# Side-chain changes in a minibinder against an ATP synthase delta/epsilon subunit domain

The binder covers a largely hydrophobic patch of β-strands, bordered by lysines, acidic residues and short loops. This surface belongs to an ATP synthase F1 complex delta/epsilon subunit N-terminal domain-containing protein from an unclassified member of the Microgenomates group.

Target sequence: MIDSKPLSVTILNSESLVATQMATSVTSYNHLGIFDILPRHENFISIIQKQIIIHGVDGKDTAYDINKGVLKVSDDKVDIYLETVTKTATY

Starting binder, 88 residues: SVEKFPLYYDKDDEDDEEFLIRRLLRIIAGDNDDLDDIELEKVEEDDDTSKYIFEIDGKEVTITLTPDEDADGYEYMELSLDIKDLNN

Predicted complex (target, then binder):
């Protein structure tokens, strides 16, 4: 039985903290296509594009339309730094 | 401490490497206005390895980029992130 430890997601841009929340998973896009991050994901860094979808622990999805950003996954922390962001709520 | 990450970006786009390095510094150092003023100095080594070395907030940050291949022969970059406290 996997113990459901959530991801800690932090989104920044050049001026401010855009969001901080706990998530069951994160979805985004890089040059290879769409990908999902679940807890215990292997560490990696990617330039991301198009959209970030945070699947919150409360069952609500929060979408951010983006141009370009950097995403870093380390030890169930997802740190994201963006050029631009437009929040689009989907739930 | 040293952490290693497979790094996913379009390696043929020279602007993406600078974008990536500057954004990584923001993740490490947070909202620090001086980060935009840092001149990126890339040191290239004989094995196609590149390094960026910075001093930020009393820490030395070394970012090392090394070309690599996966088991299927697809090329990617390995990023090594080393952060050392300069003030013990």
């Amino acid at each position: 039985m996997i113990d459901s430890k959530p991801l800690s997601v932090t989104i920044l841009n050049s001026e401010s903290l855009v969001a901080t929340q706990m998530a069951t998973s994160v979805t985004s896009y890089n040059h290879l296509g769409i990908f999902d991050i679940l807890p215990r994901h292997e560490n990696f860094i990617s330039i991301i594009q198009k959209q970030i979808i945070i699947h919150g622990v409360d069952g609500k999805d929060t979408a951010y339309d983006i141009n370009k950003g950097v995403l870093k996954v380390s030890d169930d922390k997802v740190d994201i730094y963006l050029e631009t962001v437009t929040k689009t709520a989907t739930y | 401490s040293v952490e290693k990450f497979p790094l996913y970006y379009d390696k043929d786009d020279e602007d993406d490497e600078e974008f990536l390095i500057r954004r990584l510094l923001r993740i490490i150092a947070g909202d620090n206005d001086d980060l935009d003023d840092i001149e990126l100095e890339k040191v290239e080594e004989d094995d196609d390895t590149s390094k960026y070395i910075f001093e930020i907030d009393g820490k030395e940050v070394t970012i090392t980029l090394t070309p690599d291949e996966d088991a299927d022969g697809y090329e990617y970059m390995e990023l090594s992130l080393d952060i050392k406290d300069l003030n013990n």

In the starting design, the binder's first strand pairs with the target strand running from F44 to I47, through backbone hydrogen bonds from binder P6 and Y8. Binder F5 lies against target N43, F44, I45 and K72. The binder's first helix covers the adjoining surface, placing F19, R23 and I27 over a patch that includes target I47, V70 and Y81. All structures and outcomes described here are computed, and none is an experimental measurement. Each variant is made from the running best, initially the starting design, and compared with it.

(1) For the L81Y variant, the predicted binding affinity holds steady. Binder L81, in the fourth strand, has no stable contact with the target, and the larger tyrosine only grazes target K72. Binder I27 meanwhile loses its contact with that lysine, and binder Y8 loses target L32. The ring appears too peripheral to add useful packing, and the change is not kept.

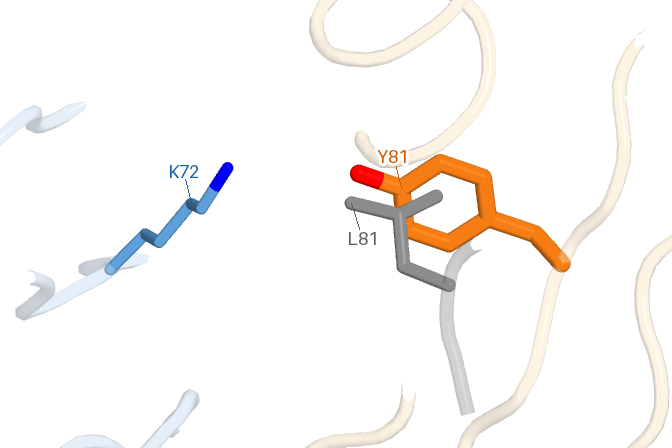
The binder's L81Y change beside target K72, with the old side chain in gray, the new one in orange and target residues in blue. The close-ups each come from a single predicted structure, whose polar contacts are dashed; the discussion ignores those that don't recur across predictions.

(2) When Y9A+L24I is introduced into the running best, modelled binding is essentially unchanged. Alanine at binder loop position 9 still rests against target I47, which suggests that the tyrosine ring contributes little. In the first helix, L24 packs against target I45, whereas isoleucine only brushes it. Both changes are tolerated, but neither is carried forward.

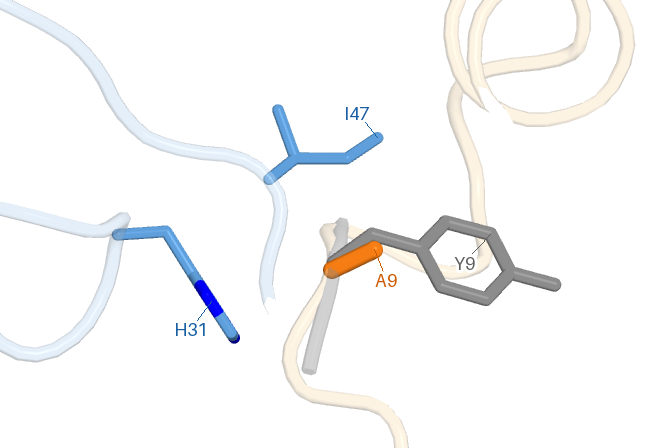
The Y9A change, with target H31 and I47.

(3) With E3H, predicted binding is unaffected. Neither glutamate nor histidine at this early position in the binder's first strand holds a contact with the target. Elsewhere, binder Y74 gains packing against target L32, while binder L24 and I27 part from target I45 and K72, respectively. These shifts bring no apparent net benefit, and the starting design stays.

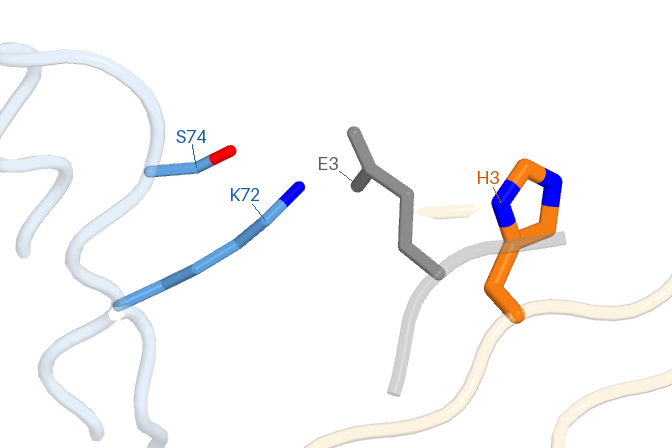
The E3H change, with target K72 and S74.

(4) The prediction for E3D+L7K is reduced binding. Binder L7 lies against target I45, but the lysine leaves that hydrophobic partner and only skims target H31. D3 now contacts target N43 and I45, the backbone hydrogen bond from binder P6 to I45 is lost, and binder Y8 comes away from target L32 and F44. A charge in place of the leucine plausibly upsets the strand pairing, although the two changes are not tested separately. Both are discarded.

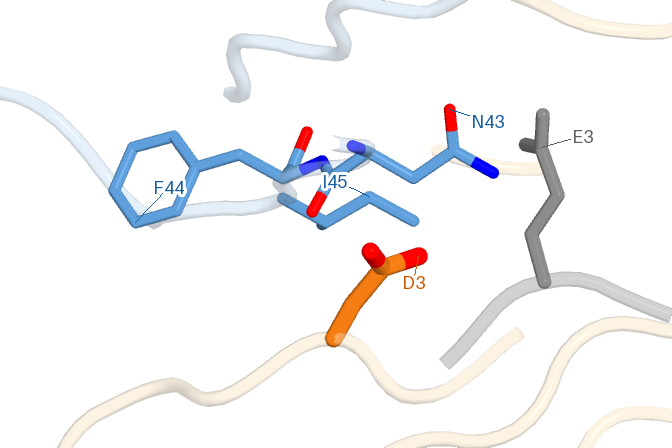
The E3D change, with the old binder laid onto the new pose beside target N43, F44 and I45.

(5) Against the target, the R23L variant is predicted to perform on par with the running best. Leucine at this position in the first helix covers target V70 and Y81, as arginine does, so the positive charge seems unnecessary. Binder L24 loses target I45, and binder I27 loses target K72. The running best retains arginine.

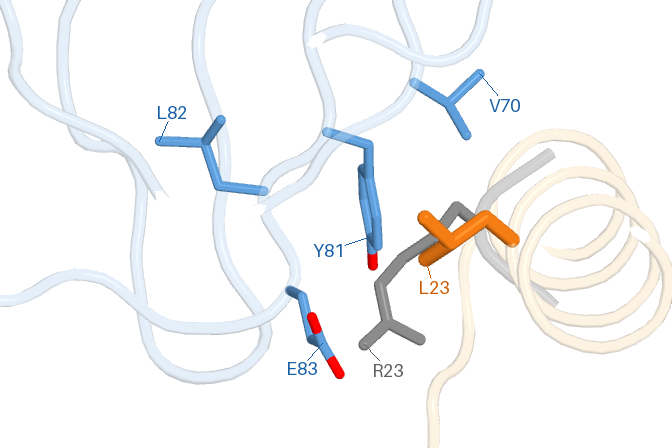
The R23L change, with target V70, Y81, L82 and E83.

(6) For the Y8P variant, the computed binding affinity improves. Binder Y8 packs against target L32, F44 and S46 and forms backbone hydrogen bonds with I45, S46 and I47. Proline keeps only the packing against F44 and S46, and binder Y9 also loses target I47. The gains come earlier in the strand: binder E3 forms a hydrogen bond to target S74, binder K4 makes a backbone hydrogen bond to target N43, and binder P6 moves from F44 to N43. Proline has no amide hydrogen to donate and restricts the backbone, so it may favor a strand arrangement that seats these earlier residues better. Y8P becomes the running best.

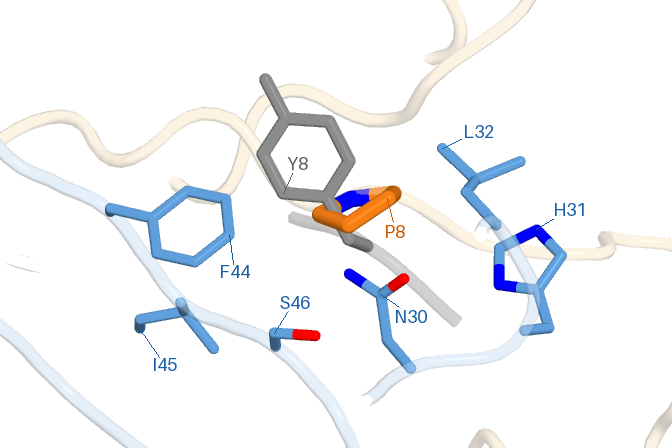
The Y8P change, with target N30 to L32 and F44 to S46.

(7) When D33K is introduced into the running best, predicted binding stays much the same. Position 33, in the binder's second helix, makes no lasting contact with the target as either aspartate or lysine. The charge reversal is presumably too remote to matter and is not adopted.

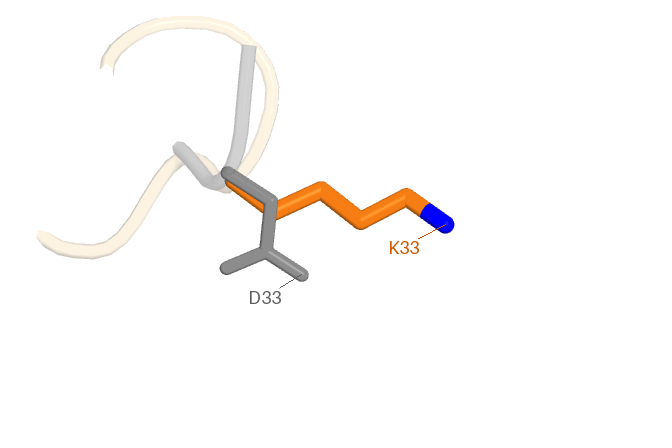
The D33K change, with no target residue close enough to be drawn.

(8) In the case of K4R+I27V, modelled binding suffers severely. In the running best, binder K4 makes a backbone hydrogen bond to target N43, and binder I27 sits against target K72, D79 and Y81. The variant cannot be placed reliably on the target, so its contacts are unknown. Valine is a carbon shorter than isoleucine and may underfill the site, but an effect of the arginine cannot be excluded. Neither change is kept.

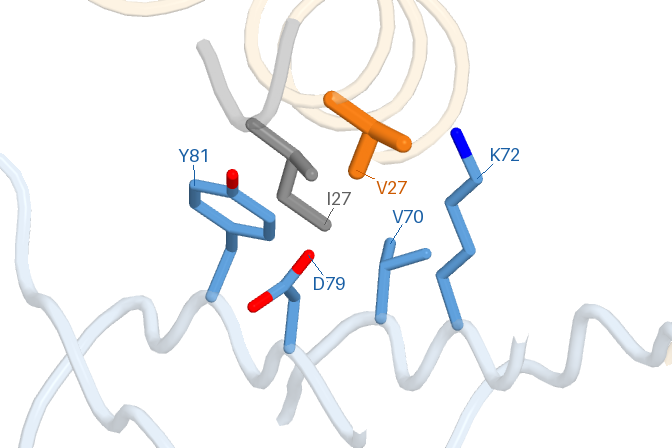
The I27V change, with target V70, K72, D79 and Y81.

(9) The prediction for E3R+I27L is greatly reduced binding. Binder E3 forms a hydrogen bond to target S74 but lies near the like charge of target D75, so arginine might seem a reasonable fit. No dependable bound arrangement emerges, however, and the pair is dropped. Leucine has the volume of isoleucine with different branching, and may fit poorly against target K72, D79 and Y81. Together with variant 8, this suggests a shape requirement at binder position 27, though each variant carries a second change.

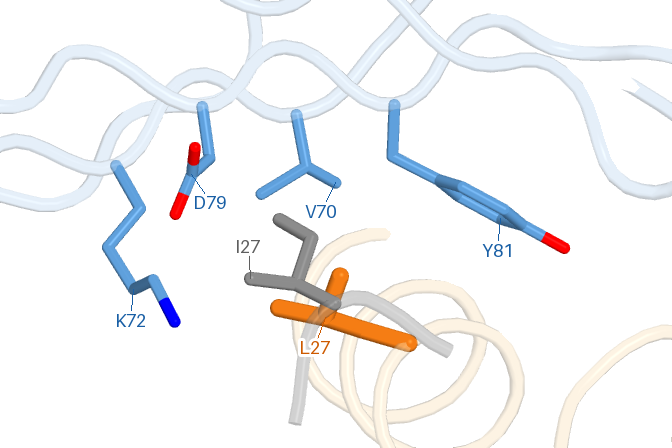
The I27L change, with target V70, K72, D79 and Y81.

(10) Against the target, the P8Y+Y74K variant is expected to perform worse than the running best. The restored binder Y8 recovers its backbone hydrogen bonds and its contact with target L32, which the new binder K74 also reaches from a loop. In exchange, binder E3 and F5 lose target S74, and binder K4 loses its bond to target N43. This largely reverses variant 6, making the loss of proline the likelier cause, although Y74K is not tested alone. The Y8P design remains the running best.

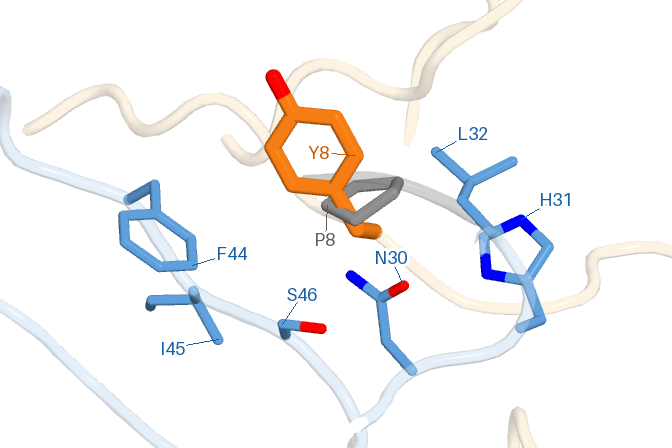
The P8Y change, with target N30 to L32 and F44 to S46.

(11) For the D16Q+K59R variant, the predicted binding affinity improves greatly. Binder D16, in the first helix, packs against target I47 and forms a salt bridge with target K68. Glutamine keeps the packing, and the salt bridge passes to binder D13 in the preceding loop. Binder F19 also gains contact with target I47, and binder Y76 with target L32. A neutral amide may be easier than a carboxylate to bury beside an isoleucine. Binder position 59, in the third strand, has no stable target contact before or after, so D16Q is the more plausible contributor, but no variant isolates it. Both changes join Y8P in the running best.

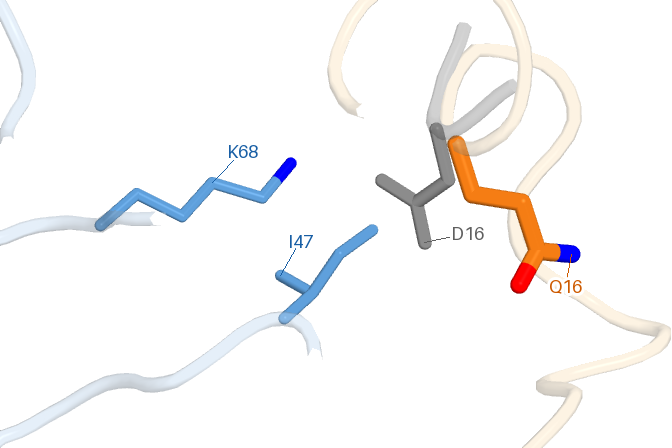
The D16Q change, with target I47 and K68.

(12) When D33K is introduced into this new running best, computed binding is again essentially unchanged. As in variant 7, neither side chain engages the target from the second helix, and aspartate is retained.

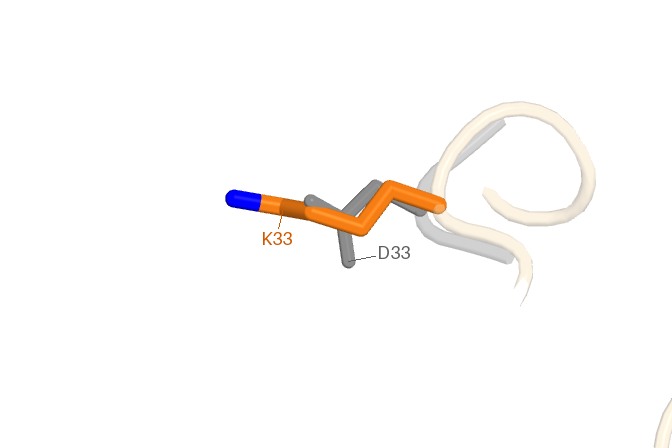
The D33K change, with no target residue near enough to appear.

(13) With Y9A+F19L, predicted binding suffers badly, and no trustworthy placement of the binder is found. In the running best, binder Y9 makes a backbone hydrogen bond to target H31, while binder F19 spans target I47, K68, G69, V70 and E83. Because glycine has no side chain, G69 probably leaves a shallow hollow that a flat ring covers better than leucine can. Y9A is tolerated in variant 2, which points toward F19L, although position 9 has a different contact in that earlier setting. Both changes are discarded.

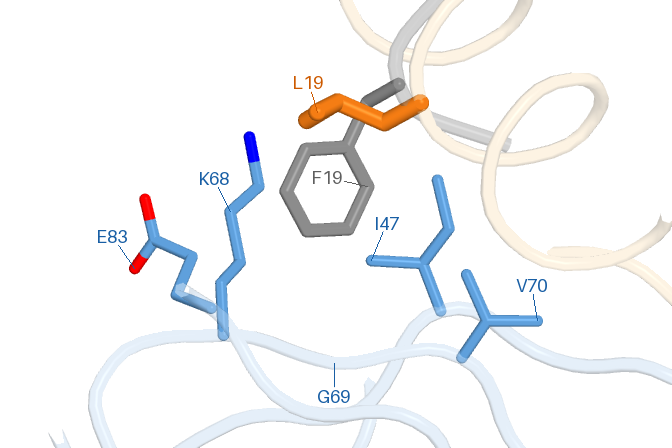
The F19L change, with the variant laid onto the earlier design's pose beside target I47, K68, G69, V70 and E83.

(14) The prediction for D10E is weaker binding. Either acidic residue at this binder loop position rests against target H31. With glutamate, however, the salt bridge from binder D13 to target K68 disappears, as does the contact of binder Y76 with target L32. The extra methylene may shift the loop enough to disturb these interactions, and D10 stays.

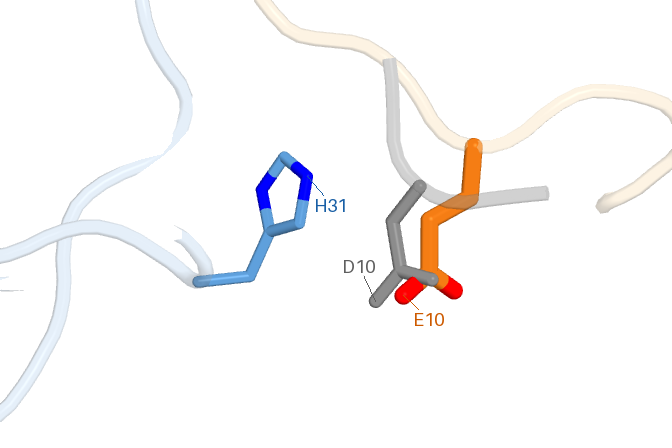
The D10E change, with target H31.

(15) Against the target, the L7I+E75K variant is predicted to perform worse than the running best. Isoleucine at binder position 7 still packs against target I45, and binder loop position 75 holds no target contact with either charge. Binder P6 regains target N43, but the links from binder D13 to target K68 and from binder Y76 to target L32 are lost, as in variant 14. The contacts do not reveal which change is responsible, and neither is kept.

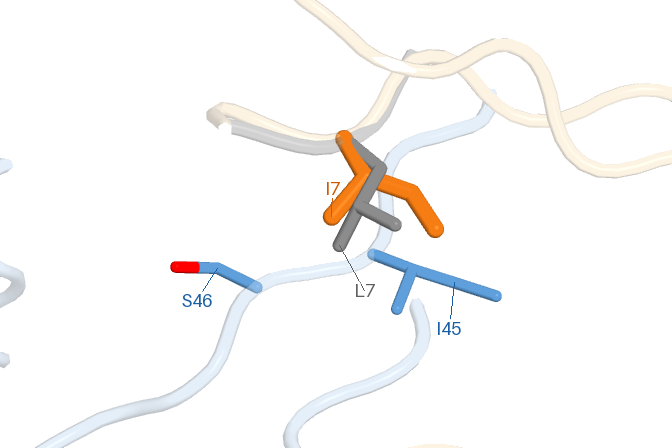
The L7I change, with target I45 and S46.

(16) For the R23G+D33K variant, the modelled binding affinity holds steady. Glycine at binder position 23 keeps only a faint contact with target V70 and Y81, and binder K33 again has none. Neighboring helix residues appear to compensate: binder F19 reaches target Y81, L24 reaches target V70, and R26 reaches target S14. As variant 5 also suggests, the arginine is dispensable, but its removal brings no gain and the pair is not adopted.

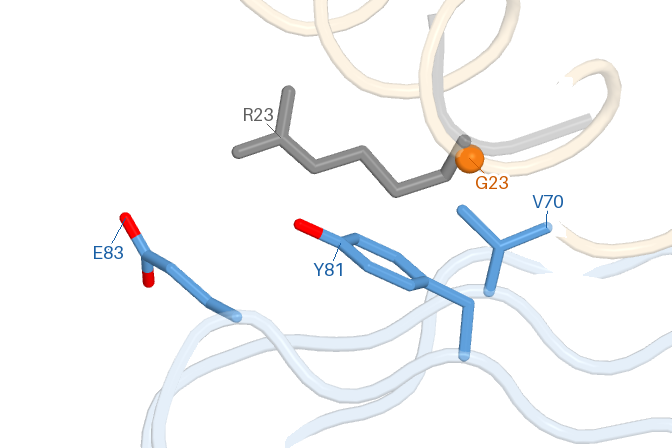
The R23G change, with target V70, Y81 and E83.

The best design overall is variant 11, which carries Y8P+D16Q+K59R. It is predicted to bind far better than the starting design, and its interface is modelled with confidence.

Final binder sequence: SVEKFPLPYDKDDEDQEEFLIRRLLRIIAGDNDDLDDIELEKVEEDDDTSKYIFEIDGREVTITLTPDEDADGYEYMELSLDIKDLNN

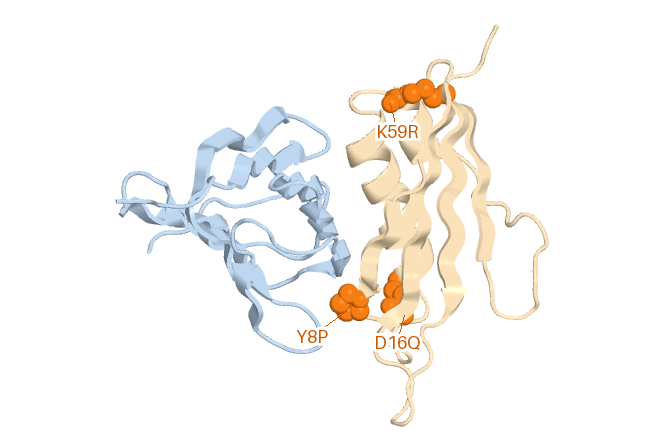
The whole final complex, with the target in pale blue, the binder in pale orange and the side chains that differ from the start as orange spheres.

The predictions favor a binder that lays a strand along target N43 to S46 and a helix over target I47, V70 and Y81. In the binder's strand, aromatic F5 and aliphatic L7 cover target I45, P6 pairs with its backbone, and E3 and K4 supply hydrogen bonds. Proline is preferred to tyrosine at position 8, even at the cost of backbone bonds there. Leucine is the safest choice at position 7, since the paired changes that include lysine or isoleucine both lower predicted binding.

In the binder's helix, the predictions favor keeping an aromatic ring at 19 and isoleucine at 27, with neutral glutamine at 16 beside target I47 while binder D13 pairs with target K68. Each of these preferences is inferred from paired changes. Binder position 23 accepts leucine or glycine, and the changes tried at binder positions 33 and 81 offer nothing. The predictions argue against shrinking F19, reshaping I27, lengthening D10, or otherwise disturbing the outer contacts of binder D13 with target K68 and binder Y76 with target L32.